# Substitutions in a minibinder against an Amycolatopsis Uma2 family endonuclease

The target was a Uma2 family endonuclease from Amycolatopsis.

Target sequence: MAAPVGELRVETPPGGWTVDALLALPPGRLAGGVVELVDGLVLVSPLARLEHQRLVGRLWGRLTSGAGAGLEVLPGVNLVLGNRNNRLLIPDLVVSSAPGLEGVSLTEKEVVLVVEIESPSTRVHDRILKKALYAEALISYYLLIDPEQESATLFALADGEYAPHTKSEGGVLSLTEPFTAEVDLRG

Starting binder sequence: DKELEARIKLIKELIEGYEELLEEEEEKGKEETEEGREDIAHIRFQLQQAKQVLARLMRERERRRRQ

This is the structural model for those sequences.
Amino acid sequence: MAAPVGELRVETPPGGWTVDALLALPPGRLAGGVVELVDGLVLVSPLARLEHQRLVGRLWGRLTSGAGAGLEVLPGVNLVLGNRNNRLLIPDLVVSSAPGLEGVSLTEKEVVLVVEIESPSTRVHDRILKKALYAEALISYYLLIDPEQESATLFALADGEYAPHTKSEGGVLSLTEPFTAEVDLRG
Amino acid sequence: DKELEARIKLIKELIEGYEELLEEEEEKGKEETEEGREDIAHIRFQLQQAKQVLARLMRERERRRRQ
Repeated sequence: MAAPVGELRVETPPGGWTVDALLALPPGRLAGGVVELVDGLVLVSPLARLEHQRLVGRLWGRLTSGAGAGLEVLPGVNLVLGNRNNRLLIPDLVVSSAPGLEGVSLTEKEVVLVVEIESPSTRVHDRILKKALYAEALISYYLLIDPEQESATLFALADGEYAPHTKSEGGVLSLTEPFTAEVDLRG
Repeated sequence: DKELEARIKLIKELIEGYEELLEEEEEKGKEETEEGREDIAHIRFQLQQAKQVLARLMRERERRRRQ
């Protein structure tokens, strides 16, 4: 057993972690949180608090209502980037262009929008690492939500990098891309 | 080569971000609550992992430069 908080319950494999190794773990081997992998960097997120999960649910409902045929909103799915065995992310929500796709993961080719909701322990990699990775994968939109400030920014891909496209005002996010939706972040 | 340099730069930025966040959280006294201690522990774990990854990338860069 490794240390009690923010850890995997298994020893690091020879040669380091890969996507295949993480997806093959039996249930219960993760320390009750979310584990992501970026080029050998293991990101461990604490168990989500109820208010986080309520916001995920609210976002899911509003985004699903705004999405049309051909789009599907999914919470907590495996997202494998770059056809490499070294990048596995689990965004809070994705908007997928492949409704009904079977399997255990998506790739960037099936994703229009990624949503991440920050917490103190995830804020740095949401703003720095994941923002860079999603842009490198050419995912059109990245929605980053700061629940402490009741604010959100939608980033849109421009020339290989994300630029701010829409910001929330007064705790309300009003999207026109990738489709029309309004989300109340207060709460 | 270009990809490796970009990875190194990104990991260095990540490390700096974690170090700054830890200073901020400690200055705010967040270690005085259970929730804050858990957040700090996760950030420290991420920082250590990032440093190990950076060390590996730096060794790879040296190996490639010798070729």

All structures and binding effects were computed rather than measured, and may be in error.

## p.Glu13Ile and p.Ala50Phe

Binder Glu13, in helix 1, grazed target Ile128, and binder Ala50, in helix 2, just reached target Leu41. The variant carrying p.Glu13Ile and p.Ala50Phe was compared with the starting design, and its predicted binding was judged worse. Ile13 made no stable contact, while Phe50 rested against target Leu43. The binder shifted, and its Leu10 lost target Ala132. The bulky ring may have forced this movement, although neither substitution was tested alone. Neither was kept.

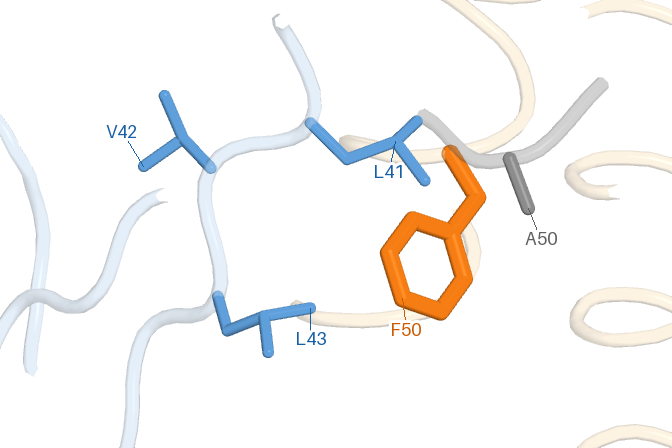
The p.Ala50Phe site with target Leu41, Val42 and Leu43, showing the old side chain in gray, the new one in orange and target residues in blue. In every panel, a dashed line is a polar contact in that particular model; some don't hold up in repeat predictions, and the text doesn't count them.

## p.Ile11Val and p.Tyr18Lys

In binder helix 1, Ile11 brushed target Leu41, while Tyr18 lay against target Val124 and hydrogen-bonded to His125. Together, p.Ile11Val and p.Tyr18Lys made predicted binding weaker, and the starting design was retained. Val11 had no lasting contact, whereas Lys18 kept both target partners and the hydrogen bond. Losing nonpolar bulk at both positions, or placing a charge beside target Val124, may have been responsible.

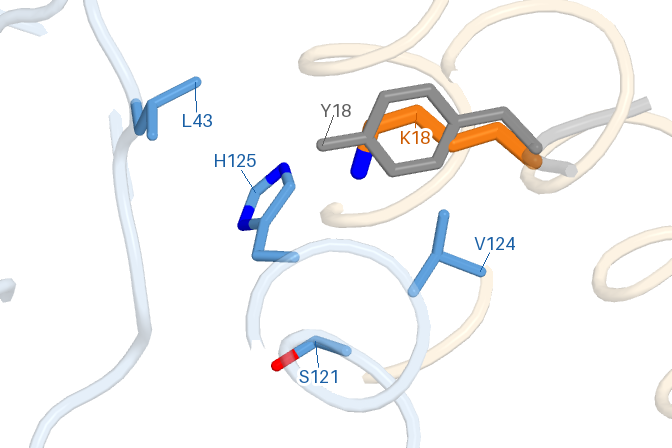
The p.Tyr18Lys site with target Ser121, Val124 and His125.

## p.Glu38Pro and p.Ala41Glu

In binder helix 2, Glu38 made marginal contact with target Val5, and Ala41 had no consistent partner. Applying p.Glu38Pro and p.Ala41Glu yielded a binder predicted to be equivalent to the starting design, which was retained. Pro38 met target Pro120 as binder Asp39 lost it, and Glu41 remained unengaged. The gains and losses may have cancelled.

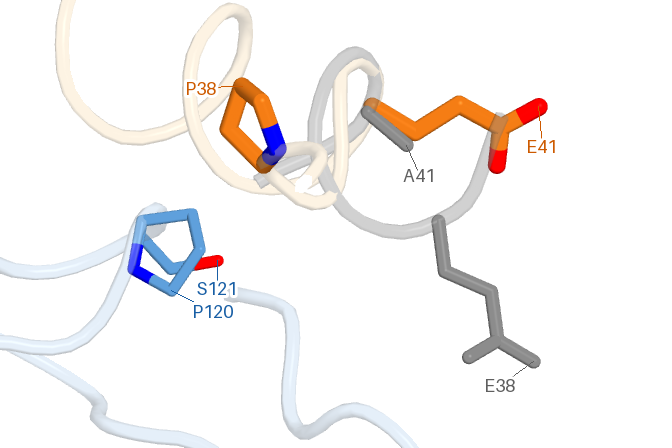
The p.Glu38Pro and p.Ala41Glu sites with target Pro120 and Ser121, the old binder superimposed on the new pose.

## p.Leu21Tyr and p.Gln46Asn

Binder Leu21, in helix 1, contacted target Val124. Binder Gln46, in helix 2, lay against target Leu43 and hydrogen-bonded to the backbone of Val42 and Val44. When p.Leu21Tyr and p.Gln46Asn were evaluated, the resulting binder was predicted to be tighter and became the best design so far.

Tyr21 kept target Val124 and also reached Pro120, hydrogen-bonding to its backbone. Asn46 retained target Leu43 and the bond to Val44. The longer reach and hydroxyl of tyrosine offered a plausible explanation, but the two contributions could not be separated.

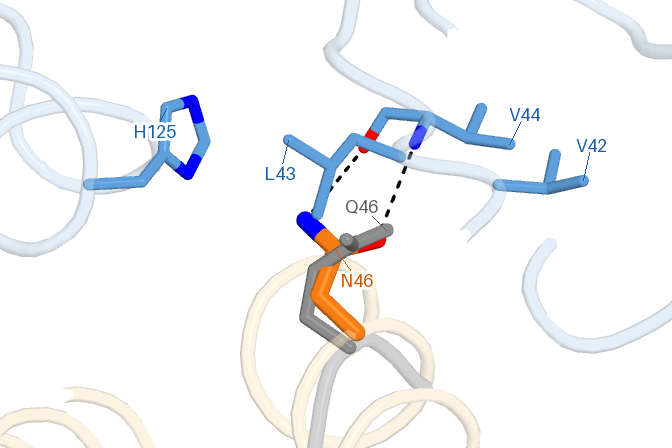
The p.Gln46Asn site with target Val42, Leu43, Val44 and His125.

## p.Leu14Ile and p.Gln49Met

Binder Leu14, in helix 1, sat against target Val124, His125 and Leu129, while binder Gln49, in helix 2, skimmed target Leu41 and Val42. The predicted consequence of p.Leu14Ile with p.Gln49Met was greatly weakened binding, and both were discarded. Ile14 contacted target Ile128 and Leu129, Met49 made only glancing contacts, and binder Tyr21 lost target Val124. Isoleucine branches nearer the backbone than leucine and may have fitted this patch poorly, although Met49 could also have contributed.

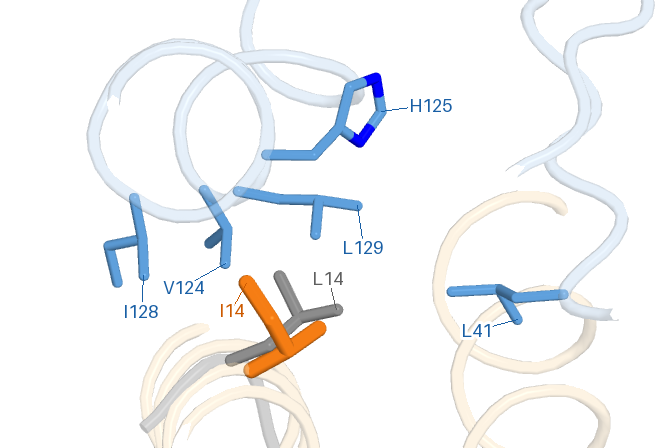
The p.Leu14Ile site with target Val124, His125, Ile128 and Leu129.

## p.Lys12Glu and p.His42Phe

Binder Lys12, in helix 1, had no stable target contact, whereas His42, in helix 2, lay against target Val5, Val44, Ser45 and Pro46. The p.Lys12Glu and p.His42Phe variant was compared with the best design so far, and its predicted binding was judged equivalent. Glu12 stayed unengaged, and Phe42 kept the same partners while adding target Pro4, suggesting that the histidine ring's nitrogens were dispensable. Neither substitution was adopted.

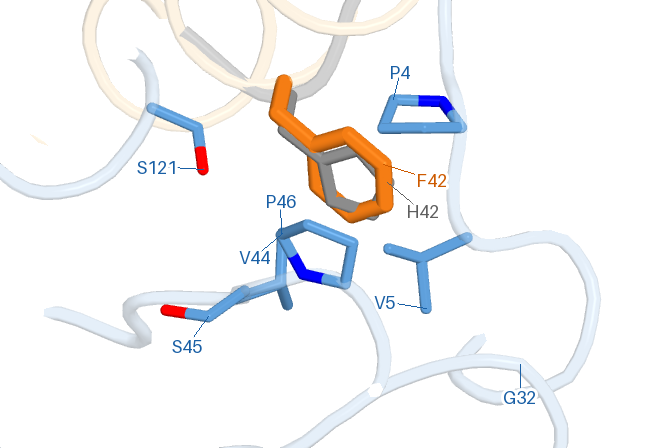
The p.His42Phe site with target Pro4, Val5, Val44, Ser45 and Pro46.

## p.Ile11Met and p.His42Tyr

Binder Ile11 scarcely reached target Leu41, and binder His42 occupied the patch formed by target Val5, Val44, Ser45 and Pro46. Combining p.Ile11Met and p.His42Tyr made predicted binding stronger, and both were carried forward. Met11 settled against target Leu41, and Tyr42 kept the histidine's partners. The longer, flexible methionine may have closed a gap and the larger ring may have covered its patch more fully, but neither effect was isolated.

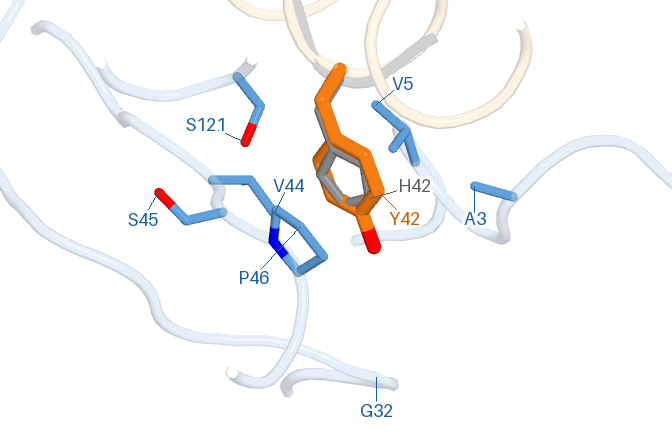
The p.His42Tyr site with target Val5, Val44, Ser45 and Pro46.

## p.Glu35Arg

Binder Glu35, in helix 2, formed a salt bridge with target Arg49. Applying p.Glu35Arg yielded a binder predicted to match the best design so far, and it was not adopted. Arg35 lay against the like-charged target Arg49 but paired with target Glu51, while binder Glu38 took over the bridge to Arg49. This exchange of partners probably offset the charge reversal.

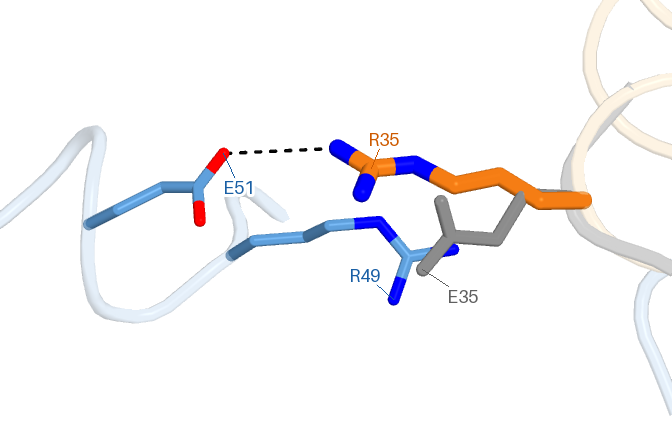
The p.Glu35Arg site with target Arg49 and Glu51.

## p.Tyr18Leu and p.Asn46Gln

Binder Tyr18 contacted target Val124 and hydrogen-bonded to His125, while binder Asn46 contacted target Leu43 and bonded to the Val44 backbone. On evaluation of p.Tyr18Leu with p.Asn46Gln, the binder was predicted to be looser than the best design so far and was set aside.

Leu18 kept target Val124 but could not hydrogen-bond to His125. Gln46 touched target Leu43 and His125 and moved its hydrogen bond to the Val42 backbone. Either change in bonding may have mattered, as may the separation of binder Met11 from target Leu41.

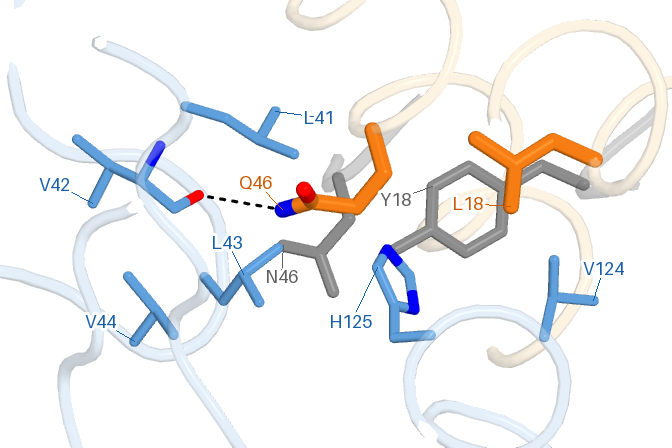
The p.Asn46Gln and p.Tyr18Leu sites with target Val42, Leu43, Val44, Val124 and His125.

## p.Tyr42Val

Binder Tyr42 covered target Val5, Val44, Ser45 and Pro46. The computed consequence of p.Tyr42Val was weakened binding, so tyrosine stayed. The new valine reached only target Pro46 and Ser121. This single substitution tied the loss to position 42, where a small branched side chain apparently could not span the patch.

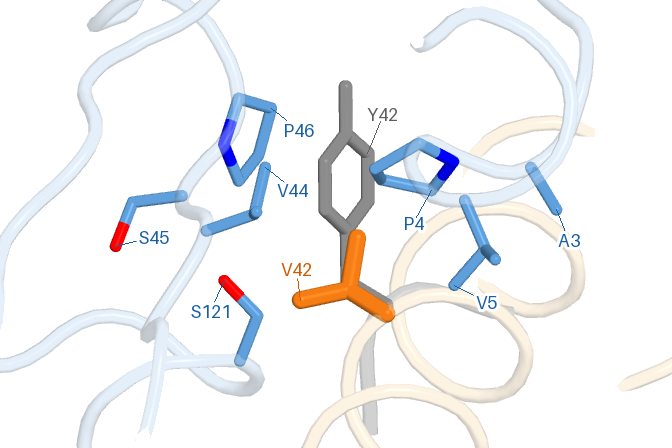
The p.Tyr42Val site with target Val5, Val44, Pro46 and Ser121.

## p.Leu14Arg and p.Tyr21Trp

Binder Leu14 rested against target His125 and Leu129, and binder Tyr21 against target Pro120 and Val124. The p.Leu14Arg and p.Tyr21Trp variant was assessed against the best design so far, and its predicted binding was judged far worse. The binder could not be placed reliably, so no new contacts could be assigned. A charge in the largely nonpolar site of Leu14 was a likely cause, although the bulky tryptophan may have contributed. Both were discarded.

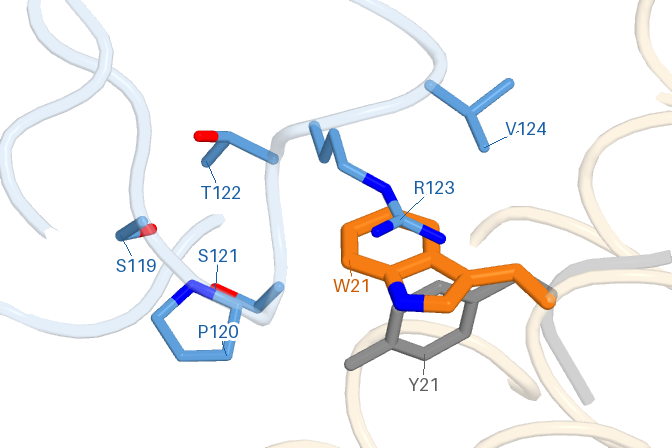
The p.Tyr21Trp site with target Pro120, Arg123 and Val124.

## p.Glu3Tyr and p.Tyr42Met

Binder Glu3, early in helix 1, formed a salt bridge with target Arg84, and binder Tyr42 lay across target Val5, Val44, Ser45 and Pro46. Together, p.Glu3Tyr and p.Tyr42Met made predicted binding much weaker, and neither was kept. Tyr3 had no stable partner, while Met42 retained those of the ring. Binder Met11 and Leu14 lost target Leu41 and His125, respectively. These losses may have added up, but did not clearly explain so large a decline.

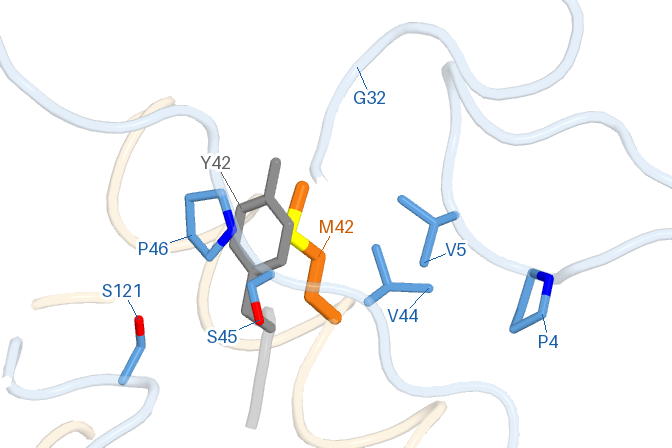
The p.Tyr42Met site with target Val5, Val44, Ser45 and Pro46.

## p.Asn46Leu and p.Gln49Lys

Binder Asn46 contacted target Leu43 and hydrogen-bonded to the Val44 backbone, while binder Gln49 grazed target Leu41 and Val42. Applying p.Asn46Leu and p.Gln49Lys yielded a binder predicted to be far looser, which was discarded.

Leu46 kept target Leu43 without the hydrogen bond, and Lys49 only brushed target Leu41. Binder Leu10, Met11 and Leu14 also lost contacts. Leucine may have left a polar group of the target strand unsatisfied. However, both variants that replaced Gln49 fared very poorly, so that position could also have mattered.

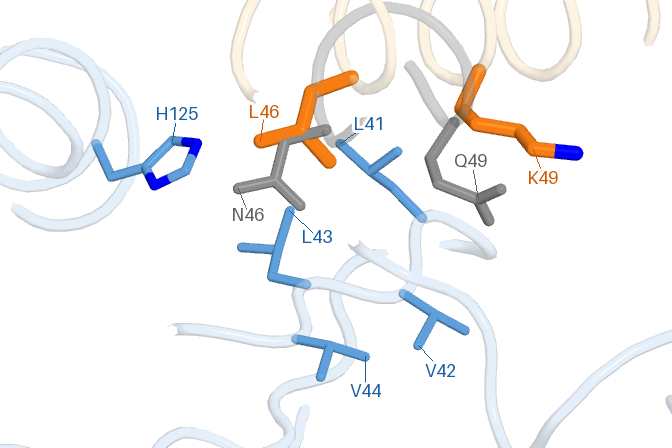
The p.Asn46Leu and p.Gln49Lys sites with target Leu41, Val42, Leu43 and Val44.

## p.Leu14Lys

Binder Leu14 nestled against target His125 and Leu129. When p.Leu14Lys was evaluated alone, the binder was predicted to be far looser than the best design so far, and leucine was retained. As in the arginine variant, no dependable binding arrangement emerged. Changing this position was therefore enough to disrupt the modelled complex, probably because burying a charge against nonpolar side chains is costly.

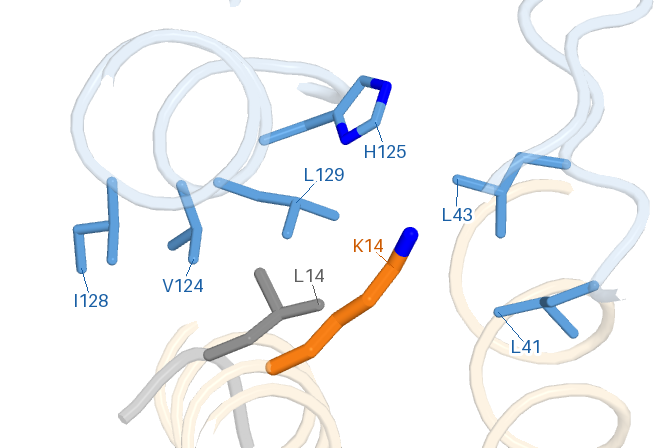
The p.Leu14Lys site with target Val124, His125, Ile128 and Leu129.

## p.Glu3His and p.Arg7Lys

In binder helix 1, Glu3 paired with target Arg84, while Arg7 formed a salt bridge with target Asp39 and lay near the like-charged Arg84. The predicted consequence of p.Glu3His with p.Arg7Lys was preserved binding, and the pair was not adopted. His3 had no lasting contact, and Lys7 only skimmed target Asp39 and Arg87. The salt bridges apparently added little, or relief of the repulsion compensated for their loss.

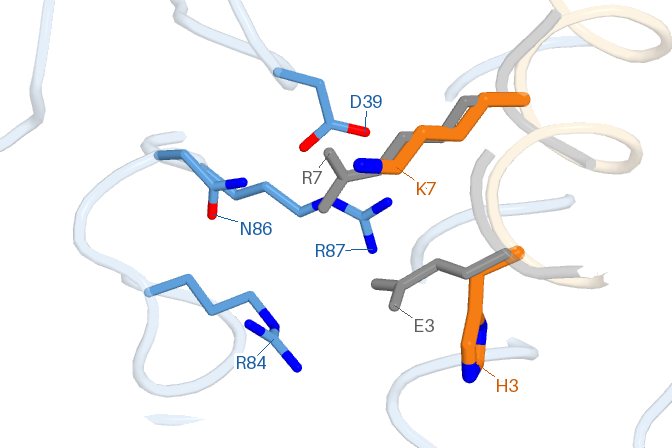
The p.Arg7Lys and p.Glu3His sites with target Asp39, Arg84 and Arg87.

## p.Glu25Leu

Binder Glu25, in helix 1, made no consistent contact with the target. The p.Glu25Leu variant was compared with the best design so far, and its predicted binding was judged better, so it was carried forward. Leu25 had no stable target partner either, and the contacts did not explain the gain. An effect on the binder's own helical structure was possible but untested.

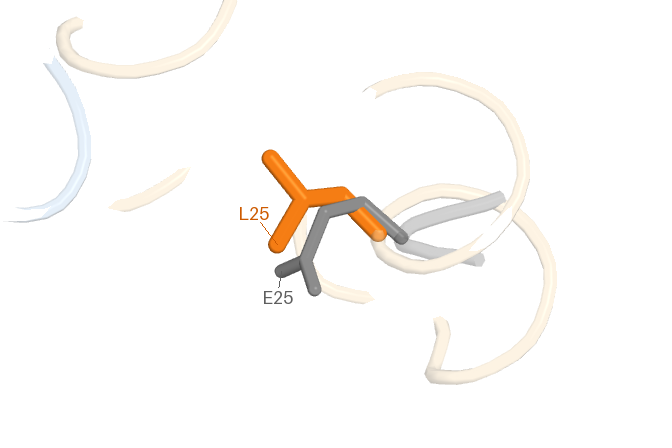
The p.Glu25Leu site, with no target residue near enough to be drawn.

## p.Glu3Trp and p.Tyr42Leu

Binder Glu3 bridged to target Arg84, and binder Tyr42 covered target Val5, Val44, Ser45 and Pro46. Introducing p.Glu3Trp and p.Tyr42Leu made predicted binding weaker, and neither was kept. Trp3 merely brushed target Glu136. Leu42 exchanged target Val5 and Ser45 for Pro4 and Ser121, and binder Met11 lost target Leu41. The result fitted a preference for an aromatic ring at position 42, although a cost from Trp3 could not be excluded.

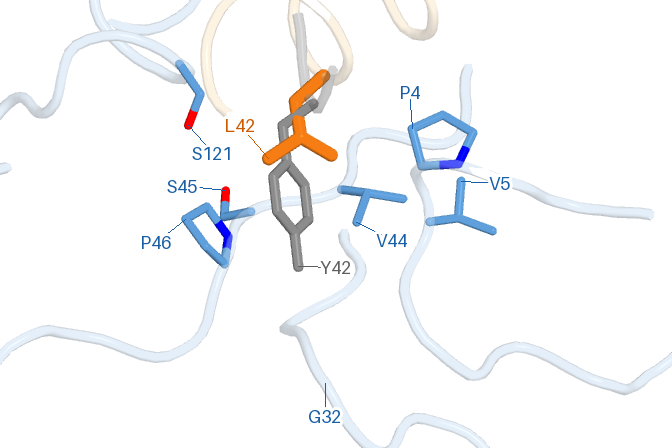
The p.Tyr42Leu site with target Pro4, Val5, Val44, Pro46 and Ser121.

## p.Glu24Trp and p.Phe45Ile

Binder Glu24, in helix 1, formed a salt bridge with target Arg123, and binder Phe45, in helix 2, contacted target Gly6 and Val44. Applying p.Glu24Trp and p.Phe45Ile yielded a binder predicted to be equivalent to the best design so far, which was retained. Trp24 found no stable partner, while Ile45 lay against target Val5 and Val44. The salt bridge appeared dispensable, and a smaller hydrophobic residue seemed sufficient at position 45.

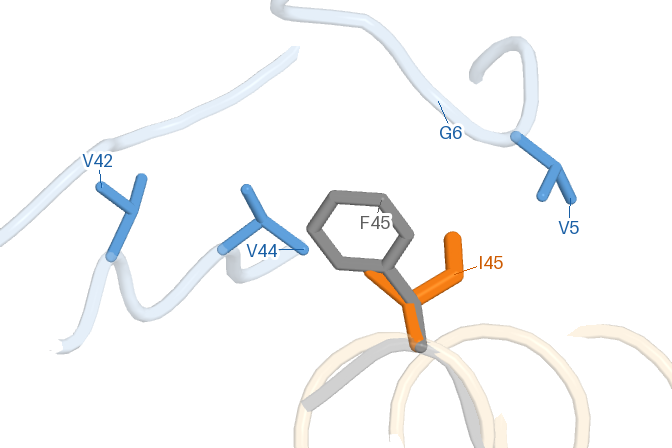
The p.Phe45Ile site with target Val5, Gly6 and Val44.

## The design with p.Ile11Met, p.Leu21Tyr, p.Glu25Leu, p.His42Tyr and p.Gln46Asn

The best design overall carried these five substitutions. Its predicted binding was far better than that of the starting design, and its interface was modelled with confidence.

Final binder sequence: DKELEARIKLMKELIEGYEEYLEELEEKGKEETEEGREDIAYIRFNLQQAKQVLARLMRERERRRRQ

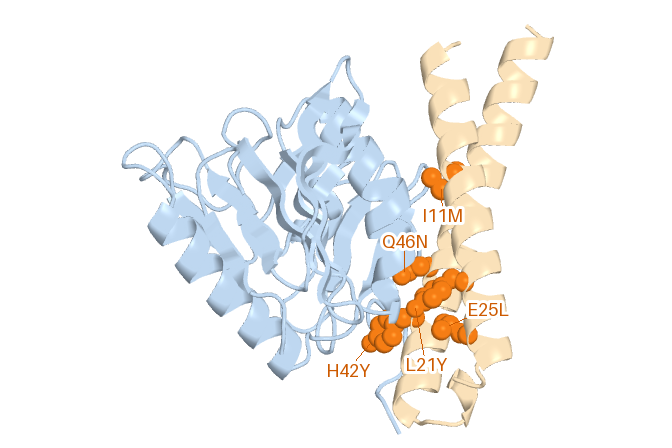
The whole final complex, with the target in pale blue, the binder in pale orange and the side chains that differ from the start as orange spheres.

## What the predictions favored

On binder helix 1, the predictions favored leucine at position 14, against target Val124, His125 and Leu129, with binder Leu10 alongside it. They also favored methionine at 11 to reach target Leu41, tyrosine at 18 against target Val124 and His125, and tyrosine at 21 over target Pro120, although these three preferences rested on paired substitutions. Leucine at 25 helped without a stable target contact.

On binder helix 2, they favored an aromatic ring at position 42, spanning target Val5, Val44, Ser45 and Pro46, with tyrosine in the best design. Paired substitutions also pointed to a short amide at 46, able to hydrogen-bond to the target Val44 backbone. The salt bridges of binder positions 3, 7, 24 and 35 could be lost or rearranged in some variants without a predicted cost.

The clearest features to avoid were a positive charge at binder position 14 and a small aliphatic residue at 42. Less certainly, the predictions disfavored isoleucine at 14, leucine or lysine at 18, leucine or methionine at 42, a nonpolar residue at 46, replacement of Gln49 and a bulky ring at 50.